# Reshaping a minibinder for an SMI1/KNR4 family protein

The surface this binder covers has two neighboring parts: a patch of strands and loops, rich in aromatic and acidic side chains, and a helical face that mixes greasy residues with charged ones. It belongs to an SMI1/KNR4 family protein from Pseudoxanthomonas winnipegensis. Every structure and outcome here is a computer prediction, not a measurement.

The target: MQNDPRIADLRRRRDETLKAEENNVLRREHGPKLVQALSAATKYDLNIESFDVGKFPPFSLDWNGKLEDAGGLVKAYVNEEEVRSLLFCMERRSSCADGYVGILNNDYLGLSLVTGLSLQGMVESAQRSEDSVVFYPEGGEGAVVVDYYPSSPGDGYSVLVQGGKMIELFKECFVD

The starting binder, 76 residues long: SVSYNLRHFIKLLRRVQREGTYEEYRLLVKYRIDSLERADASDEIIRLAYQWLNSDDDDERQRILEALEAEAAALS

Here is the predicted structure of the unmutated complex.
Amino acid sequence: MQNDPRIADLRRRRDETLKAEENNVLRREHGPKLVQALSAATKYDLNIESFDVGKFPPFSLDWNGKLEDAGGLVKAYVNEEEVRSLLFCMERRSSCADGYVGILNNDYLGLSLVTGLSLQGMVESAQRSEDSVVFYPEGGEGAVVVDYYPSSPGDGYSVLVQGGKMIELFKECFVD
Amino acid sequence: SVSYNLRHFIKLLRRVQREGTYEEYRLLVKYRIDSLERADASDEIIRLAYQWLNSDDDDERQRILEALEAEAAALS
Repeated sequence: MQNDPRIADLRRRRDETLKAEENNVLRREHGPKLVQALSAATKYDLNIESFDVGKFPPFSLDWNGKLEDAGGLVKAYVNEEEVRSLLFCMERRSSCADGYVGILNNDYLGLSLVTGLSLQGMVESAQRSEDSVVFYPEGGEGAVVVDYYPSSPGDGYSVLVQGGKMIELFKECFVD
Repeated sequence: SVSYNLRHFIKLLRRVQREGTYEEYRLLVKYRIDSLERADASDEIIRLAYQWLNSDDDDERQRILEALEAEAAALS
């Protein structure tokens, strides 16, 4: 009885159904605000219908438990002037503005294909969502993350770049 | 990762407390506790997270938030 495969399978299917229903509620209640926040990074209004919950991230971010130790290029908890200067420098060097945008670890929203992404606009997107905004350039070459951490012990922004080509392209913007 | 997920959990709790949006965000908070569990957060972190979710006392929620912040600092 304890290890009956039929019982375990029924519980698994029930749990998957409950998870799917919860994700639908989360998407309905929180998705529109996130899409509006992400639209700050594009030249056009994004539509929630373009966000594909089935789209796997085209680059696997390499986490090590701390943002400042994540590998790649990192600026952690910098002020608004500093983060805007950083993203301005990066945008001038960028070779690709097309790809996928989303909010990191928000499976209920998914990723949207975008054209003409503004790296500087990602700062506004992070401010408005208060979450980790991610851009995956087309071709799976890496990722850019912009995060805004409002509140005590003080407001700050963090930027992460991973992927060998993207690291090489942007590394001079991260020099102290 | 535990550190990243815990920082994002704390950020969400601070937002809810700042805005007073406890009921509106209840399901999202639960969703983020699930993320902490998947990231293998300690039993103490998970216990504190559920205590915050189930609390109806502002002072208790603030003490729990401070305990979670201490856990995050220890992971730094």

The binder's first helix lies across the target's W63, Y77, D147 and Y149, while its second meets L26, H30 and Y108. Each mutant is built from the running best and compared with it.

## The edges of the interface

What happens with R to K at position 15, in the binder's first helix? The swap is predicted to strengthen binding. The arginine hydrogen-bonds to the backbone of the target's S129 but sits near the like-charged K33. Lysine only grazes E130, so relief from that repulsion may explain the gain. This mutant becomes the running best.

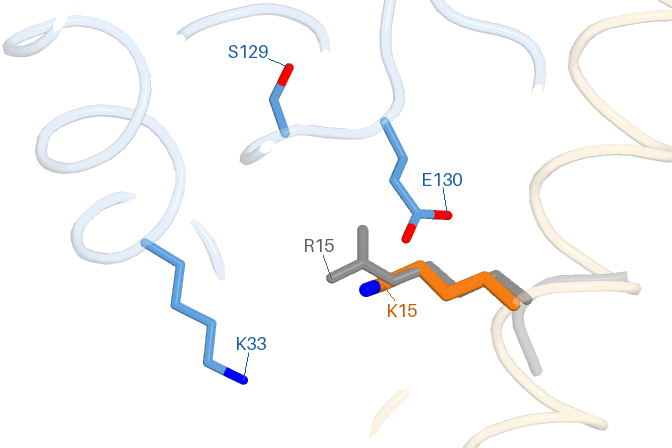
R to K at position 15 beside the target's K33, S129 and E130, with the old side chain in gray, the new in orange and the target's residues in blue. Each close-up shows one of several predicted models, with close polar atoms joined by dashes; the text follows the consensus of the predictions, so the two can differ.

What about S to K at position 1, S to R at position 3 and K to L at position 11? Predicted binding is essentially unchanged, and the swaps are dropped. The new K1 and R3 only brush the target. L11 loses lysine's hydrogen bonds to the target's backbone at E130 and Y148 but still rests against E130, Y149 and P150, which may be enough.

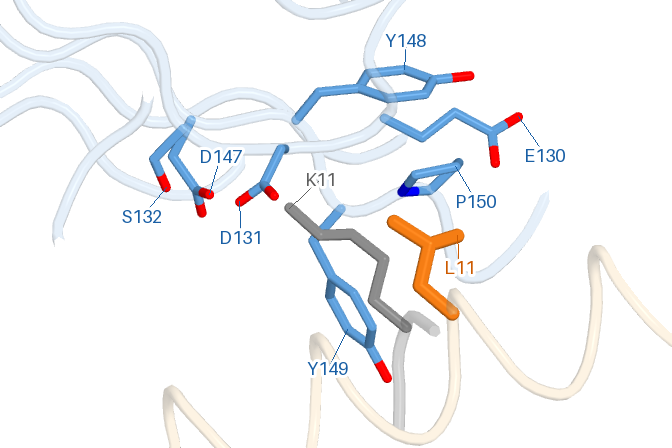
K to L at position 11, with the target's E130, D147, Y149 and P150.

How does S to K at position 35, in the second helix, fare? It is computed to be neutral and is not kept. Serine has no lasting contact, whereas lysine forms a salt bridge with the target's D107 and a hydrogen bond to the N105 backbone. Competition from water may leave such bonds worth little.

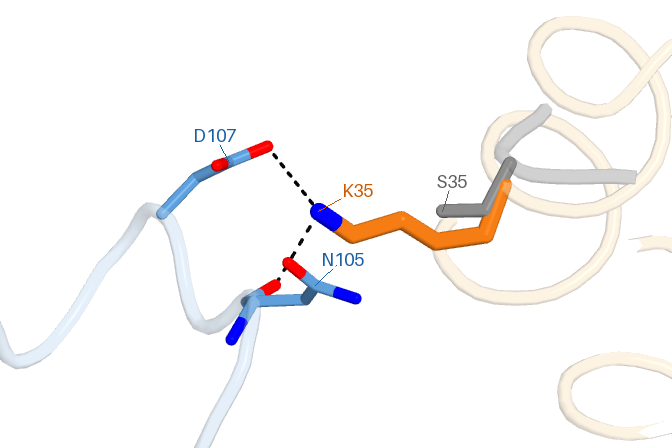
S to K at position 35, with the target's N105 and D107.

## The helical face and the aromatic patch

What does L to Y at position 28 do? It is predicted to weaken binding sharply and is discarded. Leucine nestles among the target's L26, H30 and Y108. Tyrosine gains a hydrogen bond to D131 but loses H30, suggesting that a long, rigid ring fits this hollow poorly.

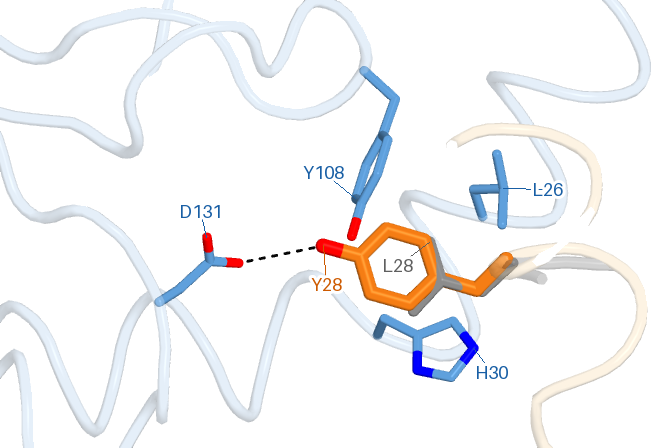
L to Y at position 28, with the target's L26, H30, Y108 and D131.

And L to F at position 27, next door? This is computed to be strongly unfavorable, so leucine stays. Both side chains lie against the target's E22, V25 and L26, and the contacts do not explain the loss.

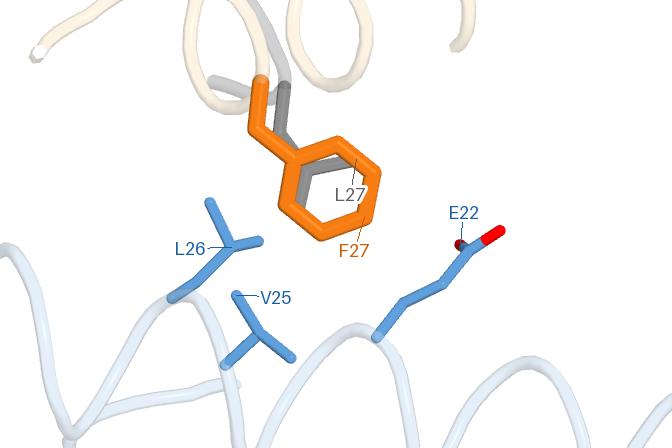
L to F at position 27, with the target's E22, V25 and L26.

What comes of Y to E at position 4, K to I at position 11 and Y to F at position 25? The trio is predicted to weaken binding greatly and is dropped. The mutant has no reliable placement on the target, so its contacts are unknown. Before, the binder's Y4 touched W63 and hydrogen-bonded to S132, K11 bonded to the target's backbone, and Y25 leaned on H30. No single swap can be blamed.

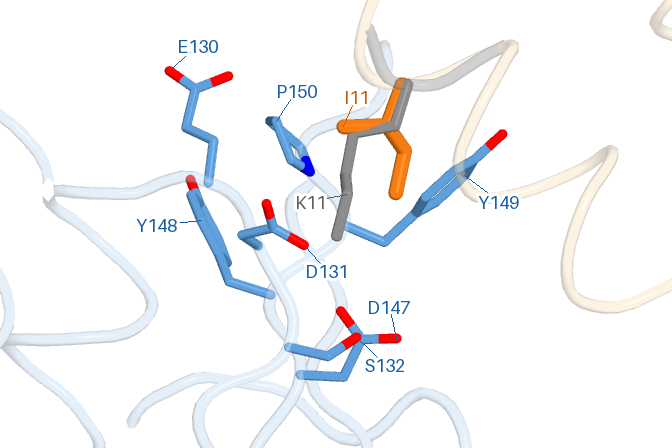
K to I at position 11, laid onto the earlier design's pose, with the target's E130, D147 and Y149.

How about Y to F at position 4, R to Y at position 7 and S to K at position 35? Together they are computed to be favorable, and all three enter the running best. F4 gives up the hydrogen bond to the target's S132 and adds L104 and N105 to its contact with W63. The old R7 engaged Y77, while Y7 spreads across W63, L67, Y77, D147 and Y149, hydrogen-bonding to D147. K35 again pairs with D107.

Elsewhere, the binder's R14 now reaches Y149 and P150, and H8 loses its bond to D147. Since K35 alone was neutral, the gain probably comes from rings fitting an aromatic patch, though neither swap is isolated.

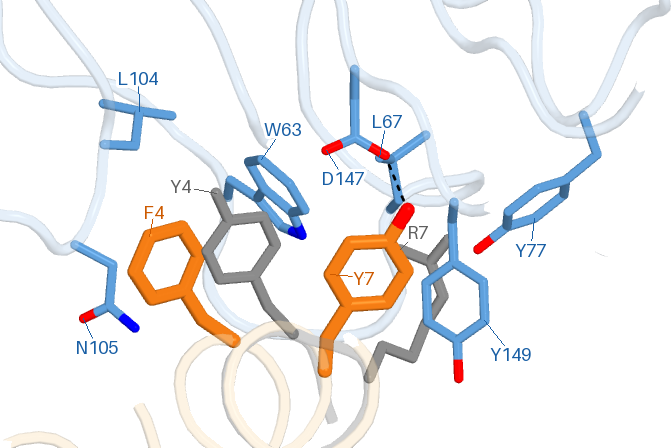
R to Y at position 7 and Y to F at position 4, with the target's W63, L67, Y77, L104, D147 and Y149.

## Along the first helix

What follows from F to H at position 4, K to E at position 11 and R to Y at position 18? The set is computed to be highly unfavorable and is left behind. No trustworthy bound arrangement emerges. In the running best, F4 sits against the target's W63 and L104, K11 forms a salt bridge with D147, and R18 forms one with E130. Removing positive charge and adding an acid beside this acidic surface is a plausible cause.

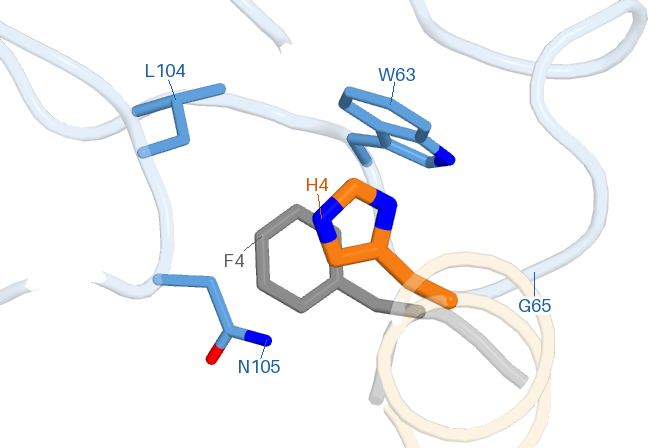
F to H at position 4, laid onto the earlier design's pose, with the target's W63, L104 and N105.

What about K to Y at position 11 alone? Predicted binding weakens steeply, so lysine stays. Tyrosine trades the target's D147, Y148 and Y149 for E130 and P150, and the binder's Y7 loses W63. Leucine was tolerated here in an earlier combination, so the ring's bulk may matter more than the missing charge.

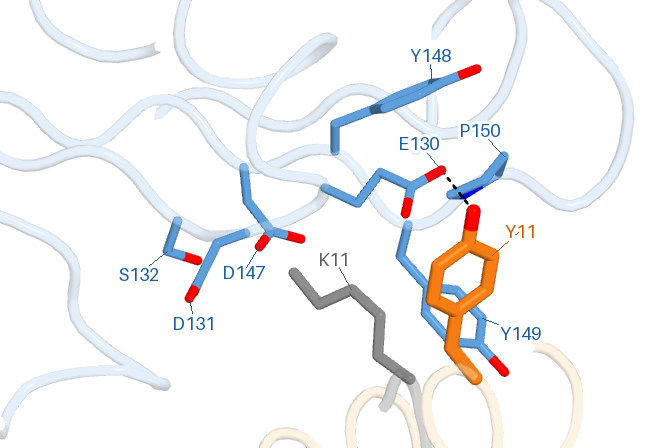
K to Y at position 11, with the target's E130, D147, Y149 and P150.

How do F to S at position 4, N to T at position 5 and R to Y at position 38 work together? They are predicted to weaken binding substantially and are not kept. Serine still touches the target's W63 but loses L104 and N105. T5 loses a faint contact with N105, and Y38 avoids arginine's repulsion with K19 but finds no partner. Lost greasy surface at position 4 is a likely, unproven contributor.

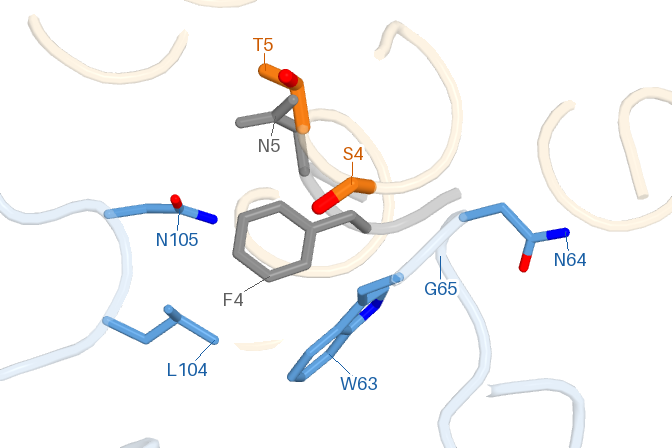
F to S at position 4 and N to T at position 5, with the target's W63, L104 and N105.

What does F to V at position 4 do? It is computed to make little difference, and phenylalanine stays. Valine also loses the target's L104 and N105, touching W63 and N64 instead. A small nonpolar group against W63 apparently suffices.

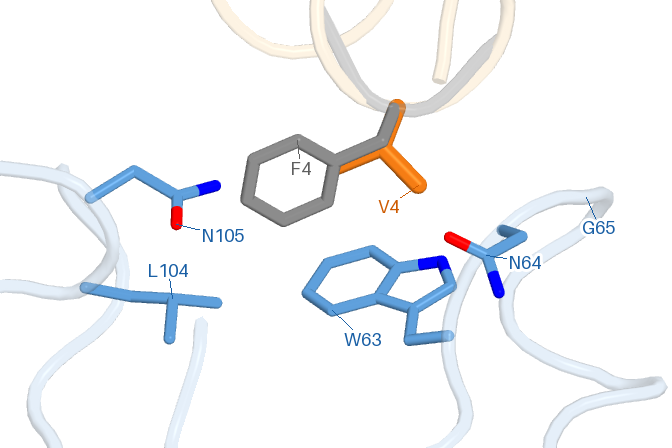
F to V at position 4, with the target's W63, N64, L104 and N105.

And F to H at position 4, K to I at position 11 and R to Y at position 14? This combination is computed to be very unfavorable and is dropped. Histidine keeps the target's W63 and hydrogen-bonds to S132 and D147, but leaves L104 and N105. I11 touches Y149 and P150 without the D147 salt bridge, and Y14 loses arginine's hold on Y149 and P150. The new hydrogen bonds seem not to repay these losses.

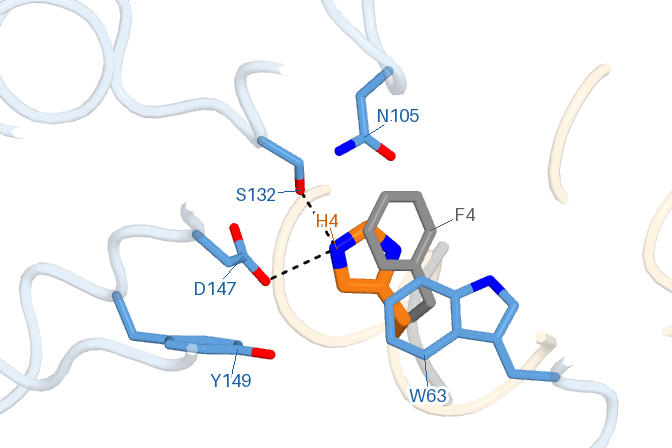
F to H at position 4, with the old binder laid onto the new pose beside the target's W63, S132 and D147.

## The second helix and the chain ends

What happens with R to H at position 38? Predicted binding holds steady, and the swap is not adopted. Histidine removes the like-charge pairing with the target's K19 and makes no stable contact, so that repulsion probably costs little.

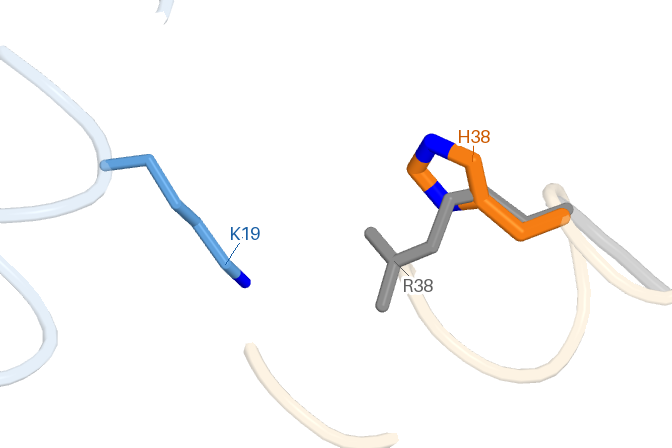
R to H at position 38, with the target's K19.

How does S to G at position 3 fare? It too is computed to be neutral, and serine stays. Serine hydrogen-bonds to the backbone of the target's G65, whereas glycine bonds backbone to backbone with N64, perhaps an even trade.

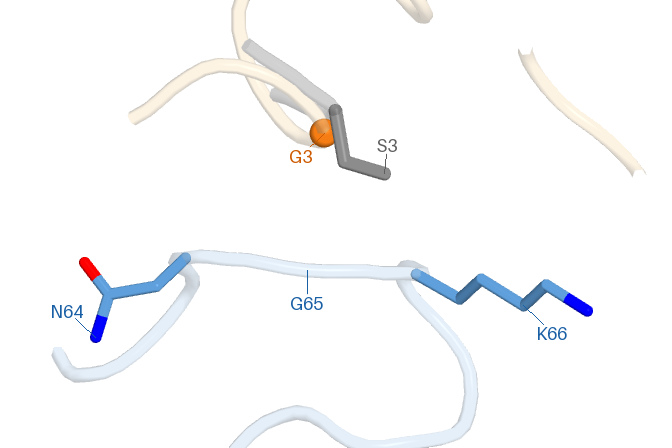
S to G at position 3, with the target's N64, G65 and K66.

What about S to D at position 1, L to K at position 27 and R to P at position 32? These swaps are predicted to weaken binding severely and are discarded. The mutant cannot be placed with confidence. Previously, the binder's S1 bonded to the target's N64, L27 covered V25 and L26, and R32 linked N105, N106 and D131. Lysine puts charge on a greasy spot and proline tends to break helices, so either could be responsible.

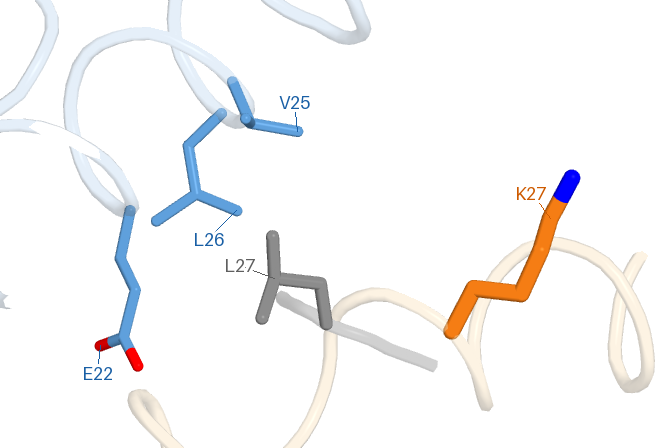
L to K at position 27, laid onto the earlier design's pose, with the target's E22, V25 and L26.

What comes of S to G at position 3, Y to V at position 7 and L to M at position 28? The result is computed to be unfavorable and is not kept. G3 only skims the target's G65 and K66, and M28 keeps leucine's neighbors. V7 touches just K66, abandoning tyrosine's whole aromatic patch. With glycine neutral alone, the missing ring is the likeliest cause.

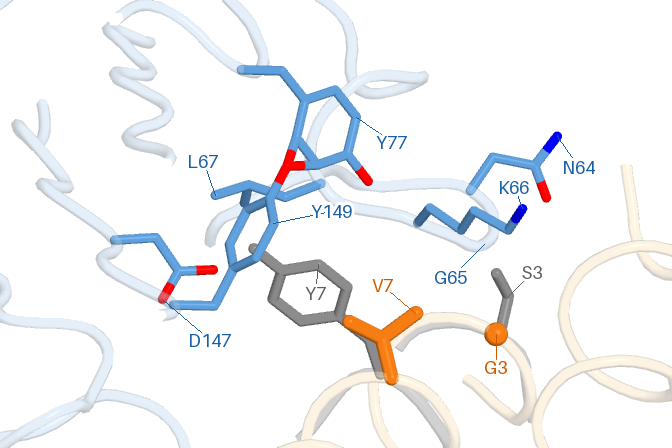
Y to V at position 7 and S to G at position 3, with the target's G65, K66, Y77, D147 and Y149.

And L to F at position 75, in the binder's tail? No real change in binding is predicted, so leucine stays. It has no persistent contact, and the mutant adds only a backbone hydrogen bond to the target's K66, which needs no particular side chain.

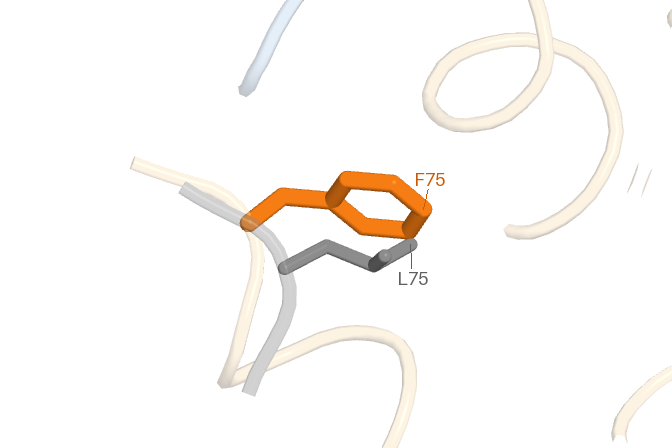
L to F at position 75, with no target residue close enough to draw.

## The whole interface

The best design carries Y to F at position 4, R to Y at position 7, R to K at position 15 and S to K at position 35. It is predicted, with a confidently modelled interface, to bind far more strongly than the start.

Its sequence: SVSFNLYHFIKLLRKVQREGTYEEYRLLVKYRIDKLERADASDEIIRLAYQWLNSDDDDERQRILEALEAEAAALS

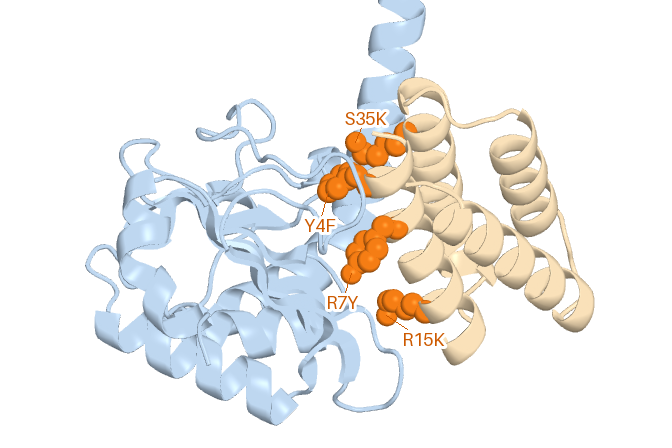
The final complex, with the target in pale blue, the binder in pale orange and the side chains that differ from the start as orange spheres.

On the first helix, the predictions favor a nonpolar side chain at position 4, F or V, against the target's W63, and tyrosine at position 7 among W63, Y77, D147 and Y149. Lysine suits position 11, beside D147, and beats arginine at position 15. On the second helix, they favor leucines at positions 27 and 28, against V25, L26, H30 and Y108. The binder's R14, R18 and R32 make polar contacts that look worth keeping, though none was tested alone.

Positions 3, 35, 38 and 75 appear forgiving. The predictions argue against aromatic rings at positions 11, 27 and 28 and, less directly, against polar replacements at position 4 or a small side chain at position 7.